Designing a minibinder for DNA recombination-mediator protein A

The target is DNA recombination-mediator protein A, or one domain of it: MKWYTGVGSRETPANILKLMESVGFALASQGWTLRSGGAIGADQAFEKGMFRSVGYDQPYGWVPAEIYLPWAGYEDHHRDTHGGLNILPSYIKLEDERIAEGMAMAAHPAWEACKQGARKMHTRNVFQVLGKTLDQPSKMLIAWTRLDKHGNPKGGTATAIKLAQENGVEVFNLNKPEDYARIDKWIGGMK

The starting binder is: MTKEEKVLEIAKSLTRAEMLDILDYYVGPPNSQLSDEELREALREDADVVYNDVVDLLEEKQQ

Backbone model:
């Protein structure tokens, strides 16, 4: 099974969202399974591309995506009785959720300041990278984030990037010109 | 000026996406139906938690 993580900041620019949709389309067409979090913006751009590839008329069929939600109904992602697209926290083993929370805490520089809702979001990000059982890392992570003055990613998506790097997952940040060019060329070759 | 007042003032110059990212990072995702004004109020309500990042973001935008 080939998994990739498609995520990003809510600030992701419109031209990047279009590229993300193209990535979602192309990778679904090539047999990749999307891991994402359902957030409006980057996450849903990847989802939209995936659905354009496999068809929106498959409400009862399996689709090549695992959408890890912090709770039911998050961003219009309701419990789906037809294909198992959405992965709710109640579907995760308690011991795996506790391990993931520890990983999120270690990756988040301001964890102590976070309220519970944010902690659930950051914990959910761990599964986007490592999978439902934490032992099947994605092959790559494709994202967009703001960069600080040193070129390091900022925000909640940065914790997913840090985890990916620590686990040998290849990271493409579309805010970096080289990564943008590699992805854009790759997708353009797939027509 | 209190932190709450300062945060609310700065939030008027932030985009919706900037406000949502800060809330996601520290508080948790707000209801997706909230207006921009309601998002500014959410930031104000948690000013103690978000203050430093709200100020830092404004400073970054003014460079």
């Amino acid at each position: 099974m080939k998994w990739y993580t498609g995520v990003g900041s809510r600030e992701t620019p419109a031209n990047i969202l279009k590229l993300m949709e193209s990535v979602g389309f192309a990778l679904a067409s090539q047999g990749w399974t999307l891991r994402s979090g359902g957030a409006i913006g980057a996450d849903q751009a990847f989802e939209k591309g995936m659905f354009r590839s496999v068809g929106y008329d498959q409400p009862y069929g399996w689709v090549p995506a695992e959408i890890y939600l912090p709770w039911a109904g998050y961003e219009d992602h309701h419990r789906d009785t037809h294909g198992g697209l959405n992965i709710l926290p109640s579907y995760i083993k308690l011991e795996d959720e506790r391990i993931a929370e520890g990983m999120a805490m270690a990756a988040h520089p301001a964890w102590e300041a976070c309220k519970q809702g944010a902690r659930k979001m950051h914990t959910r990000n761990v599964f986007q990278v490592l999978g439902k059982t934490l032992d099947q890392p994605s092959k790559m992570l494709i994202a967009w984030t703001r960069l600080d003055k040193h070129g390091n990613p900022k925000g909640g998506t940065a914790t997913a990037i840090k985890l990916a790097q620590e686990n040998g997952v290849e990271v493409f940040n579309l805010n970096k010109p080289e990564d943008y060019a590699r992805i854009d060329k790759w997708i353009g070759g797939m027509k | 000026m209190t932190k709450e007042e300062k945060v609310l003032e700065i939030a008027k110059s932030l985009t919706r996406a900037e406000m949502l990212d800060i809330l996601d990072y520290y508080v948790g995702p707000p209801n997706s139906q909230l207006s921009d004004e309601e998002l500014r109020e959410a930031l104000r309500e948690d000013a103690d938690v978000v203050y430093n990042d709200v100020v830092d973001l404004l400073e970054e935008k003014q460079q």

All structures and outcomes here come from computation, so they are predictions that no measurement has confirmed.

1. Do E18R, Y26E and P29N together make the binder stick better to the target? No, predicted binding is far worse, and the start remains the working design. In the binder's second helix, E18 lies against the target's like-charged E11, and Y26 makes a backbone hydrogen bond with the target's K115. P29, in the following loop, rests on the target's W71, Y74 and M121. Arginine ought to suit E11, but the variant has no reliable bound structure, so the loss cannot be traced to one mutation.

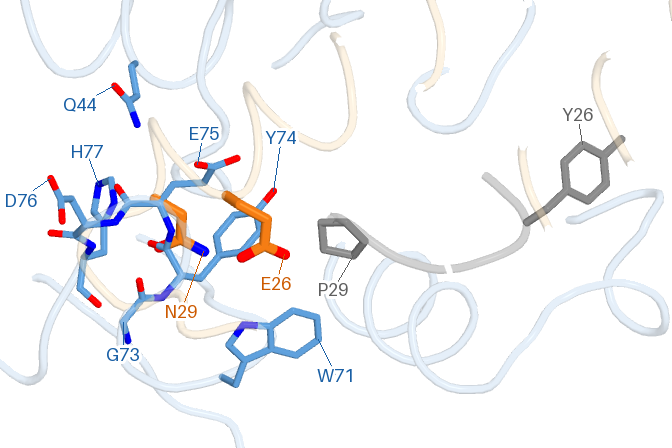
P29N and Y26E, laid onto the earlier design's pose near the target's W71, Y74 and E75, with old side chains in gray, new ones in orange and target residues in blue. Only one of the repeated predictions is pictured each time, with dashes for its possible hydrogen bonds; a bond that most other predictions lack is treated as absent in the text.

2. Does a variant with Y25T, G28N and V49Y bind less well than the working design? Yes, it is predicted to bind less well, and it is dropped. The binder's Y25 lies against the target's H108, H122, G155 and G156, its loop residue G28 grazes G117 and A118, and V49 in its third helix touches A113. Larger side chains at 28 and 49 may crowd these close approaches, but the variant's placement is too uncertain to tell.

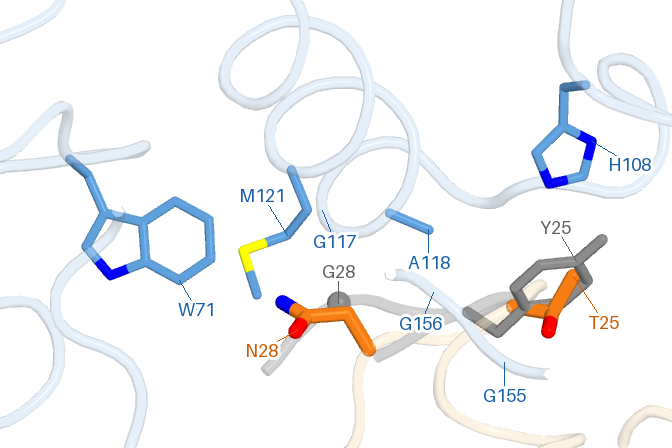
Y25T and G28N, with the target's H108, G117, A118 and G156.

3. What would you expect E18V, D21I and Y25H to do to binding? They probably weaken it greatly, and none is kept. The binder's D21 hydrogen-bonds to S9 and the backbone of R10 in a target loop, which an isoleucine side chain cannot do. The contacts of E18 with the target's E11 and of Y25 with its histidines are also at stake, and no dependable complex emerges to separate the effects.

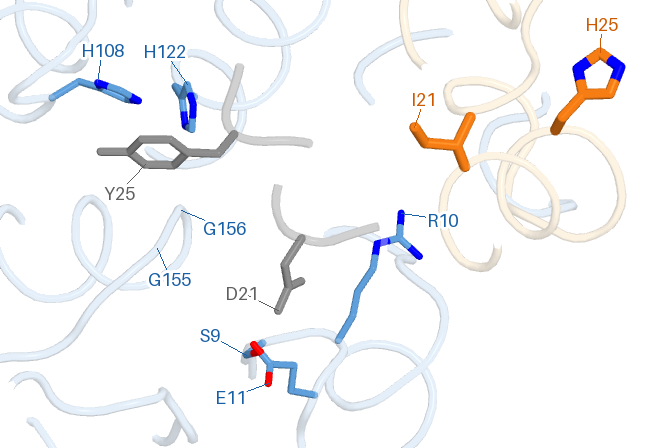
Y25H and D21I, laid onto the earlier design's pose beside the target's S9, R10, H108 and H122.

4. Does D21S compromise binding relative to the working design? No, it is predicted to match it, and the working design stays. Serine touches the target's E11 but loses the hydrogen bonds to S9 and R10, and the binder's A17 loses contact with R10. It also removes a negative charge beside E11, which may offset those losses.

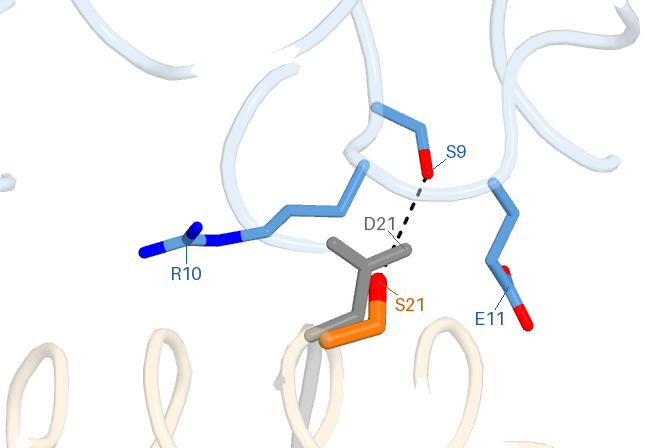
D21S, with the target's S9, R10 and E11.

5. Is a variant with K6E, A17P and D21E going to bind worse? No, it is predicted to bind better, and it becomes the working design. The binder's E21 keeps the hydrogen bonds to the target's S9 and R10 backbone, adds one to the backbone of G156, and no longer puts its charge close to E11. P17 touches E11, where alanine touched both R10 and E11. Position 6, in the first helix, has no lasting target contact either way. Glutamate's longer reach is a plausible source of the gain, though it is not tested alone.

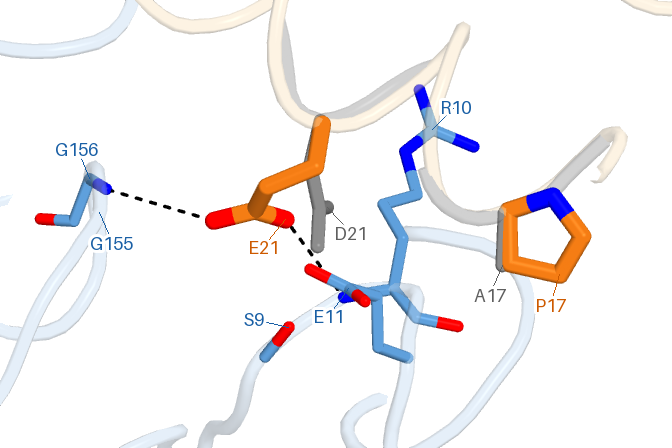
D21E and A17P, with the target's S9, R10, E11 and G156.

6. Do D24L, Y25F and G28A improve the binder's hold on the target? No, predicted binding falls sharply, and the mutations are discarded. Leucine cannot make the salt bridge that the binder's D24 forms with the target's R10. Phenylalanine removes the hydroxyl of Y25, and alanine adds a methyl group where G28 skims the target's G117 and A118. Any of these could matter, since the model cannot settle on how the variant binds.

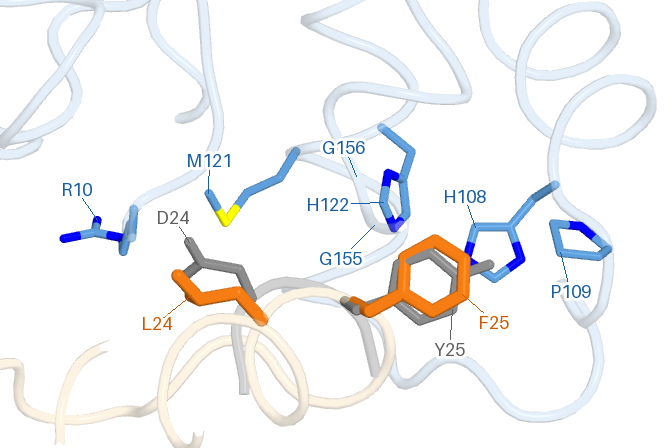
Y25F and D24L, with the target's R10, H108 and H122.

7. Does a variant with D24E, Y26R and E60A bind less well than the working design? No, it is expected to bind about as well, and it is not adopted. The binder's E24 keeps the salt bridge with the target's R10, hydrogen-bonds to Y74 and touches M121. R26 retains the backbone bond to K115 but gives up the tyrosine's contact with A113. A60, in the third helix, loses salt bridges to the target's R146 and K154, and E21 loses its bond to G156. Gains and losses may cancel.

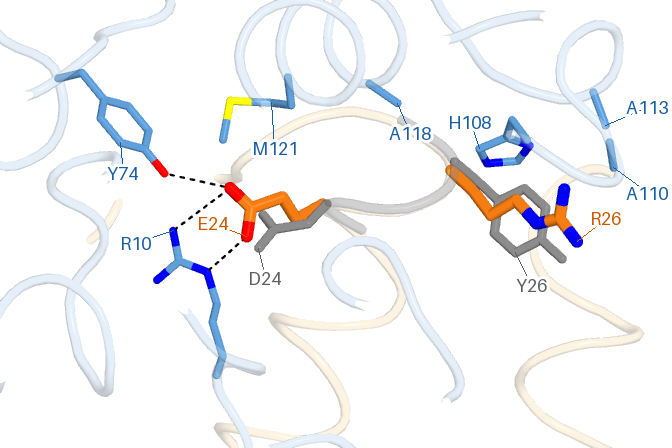
Y26R and D24E, with the target's R10, Y74, A113 and M121.

8. What is V27L likely to do to the strength of binding? It probably weakens it severely, so valine stays. The binder's V27, at the end of the second helix, makes a backbone-to-backbone hydrogen bond with the target's A118. Leucine could in principle do the same, yet the variant has no credible docked structure. The contacts do not explain this, though the larger, differently branched side chain may disturb the local fit.

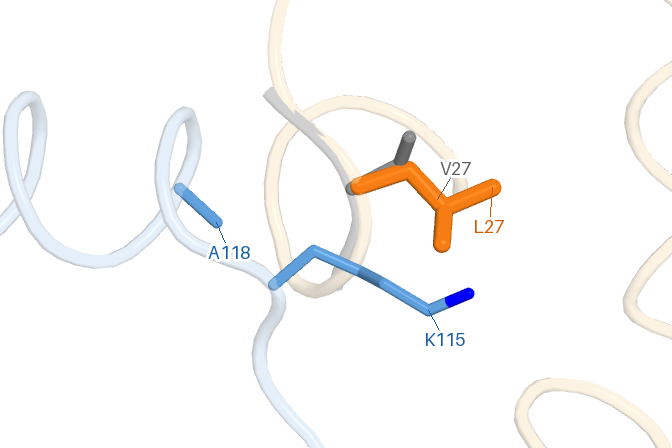
V27L, with the target's K115 and A118.

9. Do E21Q, D24K and Y26T compromise binding? Yes, the prediction is much poorer, and they are set aside. Lysine at binder position 24 replaces the salt bridge partner of the target's R10 with a like charge. Glutamine removes the charge that E21 presents to the backbone of R10 and G156, and threonine removes the ring that Y26 rests on A113. Repulsion is a reasonable suspect, but there is no trustworthy complex to check it against.

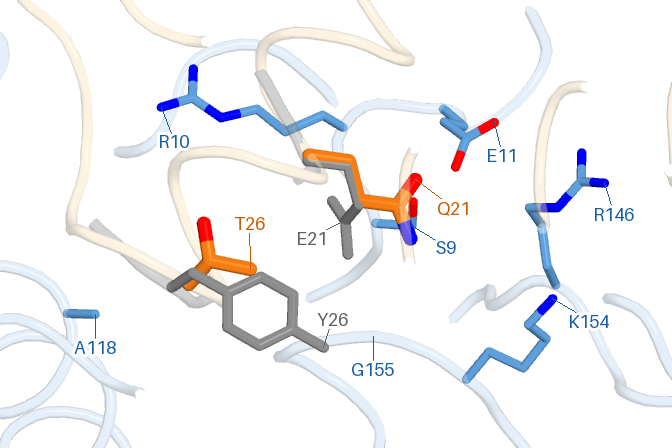
Y26T and E21Q, laid onto the earlier design's pose near the target's S9, R10 and A118.

10. Will a variant with E21F, Y25N and P29K bind worse? Yes, far worse in the model, and the working design is unchanged. A phenylalanine side chain cannot reproduce E21's hydrogen bonds to the target's S9, R10 and G156. Y25 also loses its ring beside the target's histidines, and a flexible, charged residue replaces P29 against W71, Y74 and M121. With the binding position unresolved, the three cannot be judged separately.

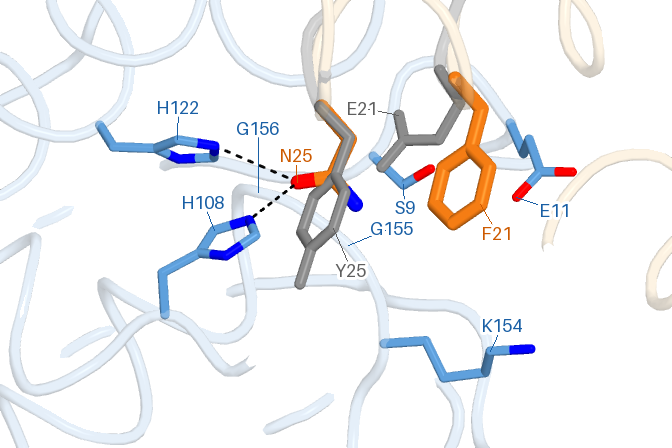
Y25N and E21F, with the target's S9, H108, H122 and G156.

11. Does Y25D make the binder stick better? No, predicted binding stays roughly where it was, and tyrosine is retained. The binder's D25 keeps the backbone bond to the target's H122, touches G156, and hydrogen-bonds through its side chain to both H108 and H122. The binder's Y26 and D46 gain contact with H108 and K115, respectively. A short acid that pairs with the histidines appears able to stand in for the ring.

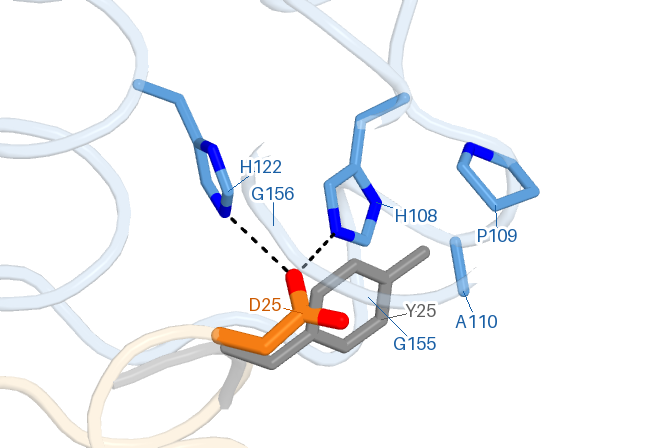
Y25D, with the target's H108, H122 and G156.

12. Does the Y25Q variant bind less well than the working design? Yes, it is predicted to be weaker, and it is not carried forward. The binder's Q25 touches the target's G155 but bonds to H108 and H122 only through its backbone. The binder's Y26 shifts from A113 to H108, while V49 gains contact with A113. Glutamine seems to offer neither tyrosine's broad packing nor aspartate's side-chain hydrogen bonds.

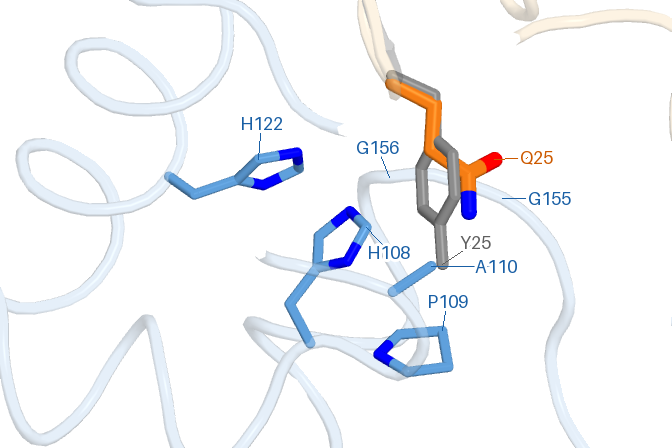
Y25Q, with the target's H108, H122 and G155.

13. What effect would you expect from L20Q, D46Q and E60Y? Probably next to none, so the working design stays. In the binder's second helix, Q20 lies against the target's R10 as leucine did. In the third, Q46 only brushes K115, where aspartate formed a salt bridge, and Y60 trades salt bridges with R146 and K154 for packing on R146. The binder's P17 and V49 gain contact with R10 and A113, respectively, while E21 loses its bond to S9. The third helix's salt bridges appear dispensable in this combination.

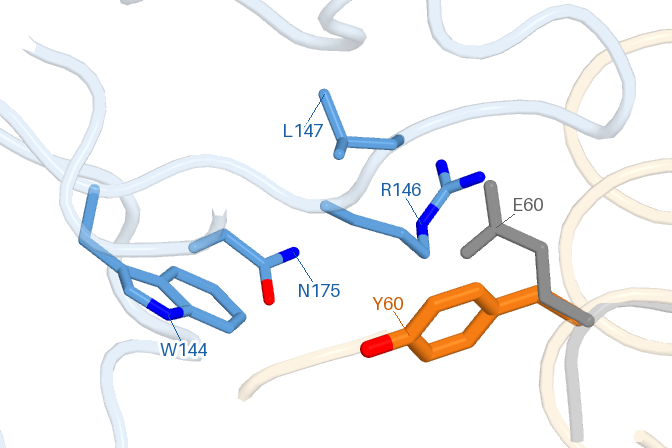
E60Y, with the old binder laid onto the new pose beside the target's W144, R146 and L147.

14. Do P17N, D24K and L57N compromise binding? Yes, the modelled loss is large, and all three are rejected. The binder's P17 touches the target's E11, L57 in its third helix hardly reaches R146, and D24 pairs with R10. The variant cannot be placed with confidence. D24K is shared with trial 9, which strengthens the suspicion that R10 repels lysine here without proving it.

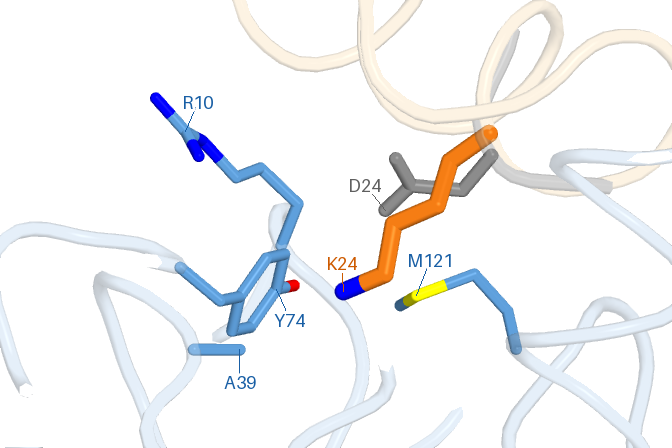
D24K, with the target's R10, Y74 and M121.

15. Is the D46N variant going to bind worse? No, it is predicted to bind better, and D46N joins the working design. The salt bridge from the binder's third helix to the target's K115 gives way to a faint contact. The gain belongs to this one mutation, but the contacts do not account for it. Exposed salt bridges often contribute little because both charges interact well with water.

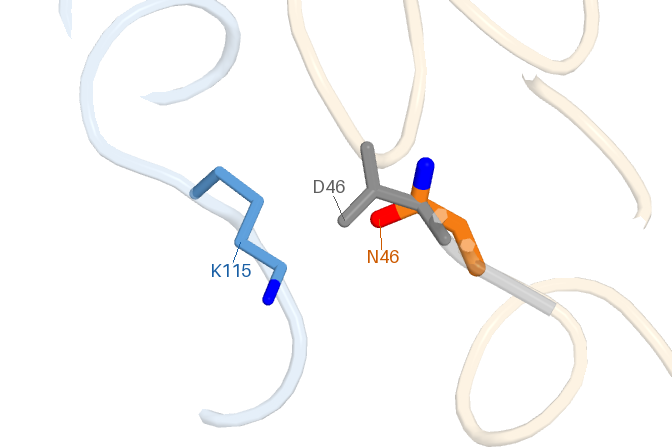
D46N, with the target's K115.

16. Do P29G, V49I and L57I make the binder stick better? Yes, predicted binding improves, and the working design takes all three. The binder's G29 only grazes the target's W71, G117 and M121, where proline packed on W71, Y74 and M121. I49 keeps the contact with A113, and I57 has no lasting target contact. Elsewhere, the binder's E18 gains a salt bridge with R146, P17 touches R10, and D24 touches M121. A more flexible loop may let the second helix settle differently, but no mutation is isolated.

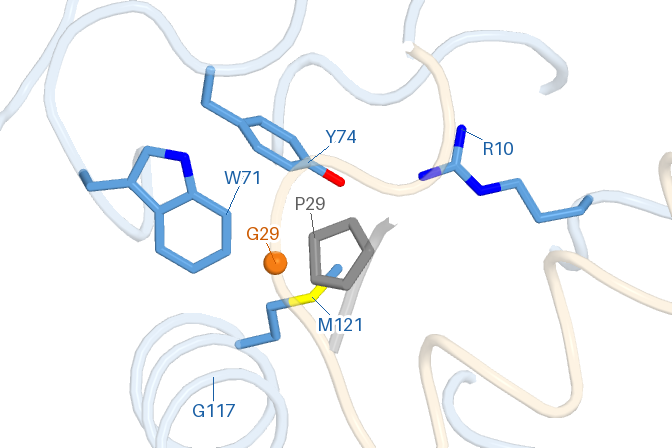
P29G, with the target's W71, Y74, G117 and M121.

The best design carries K6E, A17P, D21E, P29G, D46N, V49I and L57I. It is predicted to bind far better than the start, with a confidently modelled interface: MTKEEEVLEIAKSLTRPEMLEILDYYVGGPNSQLSDEELREALRENADIVYNDVVDILEEKQQ

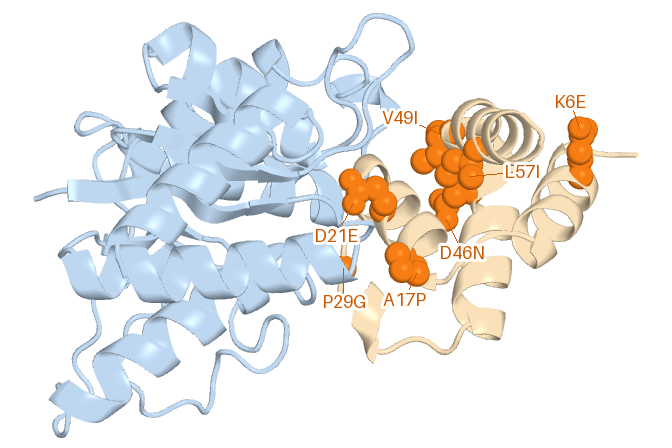
The whole final complex, with the target in pale blue, the binder in pale orange and side chains that differ from the start as orange spheres.

The predictions favor an interface carried by the binder's second helix. Position 21 does best with glutamate, which reaches the target's S9 and the backbone of R10 and G156, although serine matches the original aspartate. Position 24 favors an acid facing R10. Position 25 accepts tyrosine or aspartate against the target's H108 and H122. Positions 26 and 27 bond through their backbones to the target's K115 and A118, with tyrosine or arginine workable at 26 and valine preferred at 27.

Around this core, the predictions favor asparagine over aspartate at binder position 46, where it hydrogen-bonds to the target's K115 in the final model. Proline at 17, glycine at 29 and isoleucine at 49 are supported only in combination. The binder's E60 pairs with the target's R146 and K154 but appears replaceable.

The clearest mutations to avoid are V27L and Y25Q, each predicted to weaken binding alone. Lysine or leucine at 24, large hydrophobic residues at 21 and replacements for G28 also warrant caution, though they appear only alongside other mutations.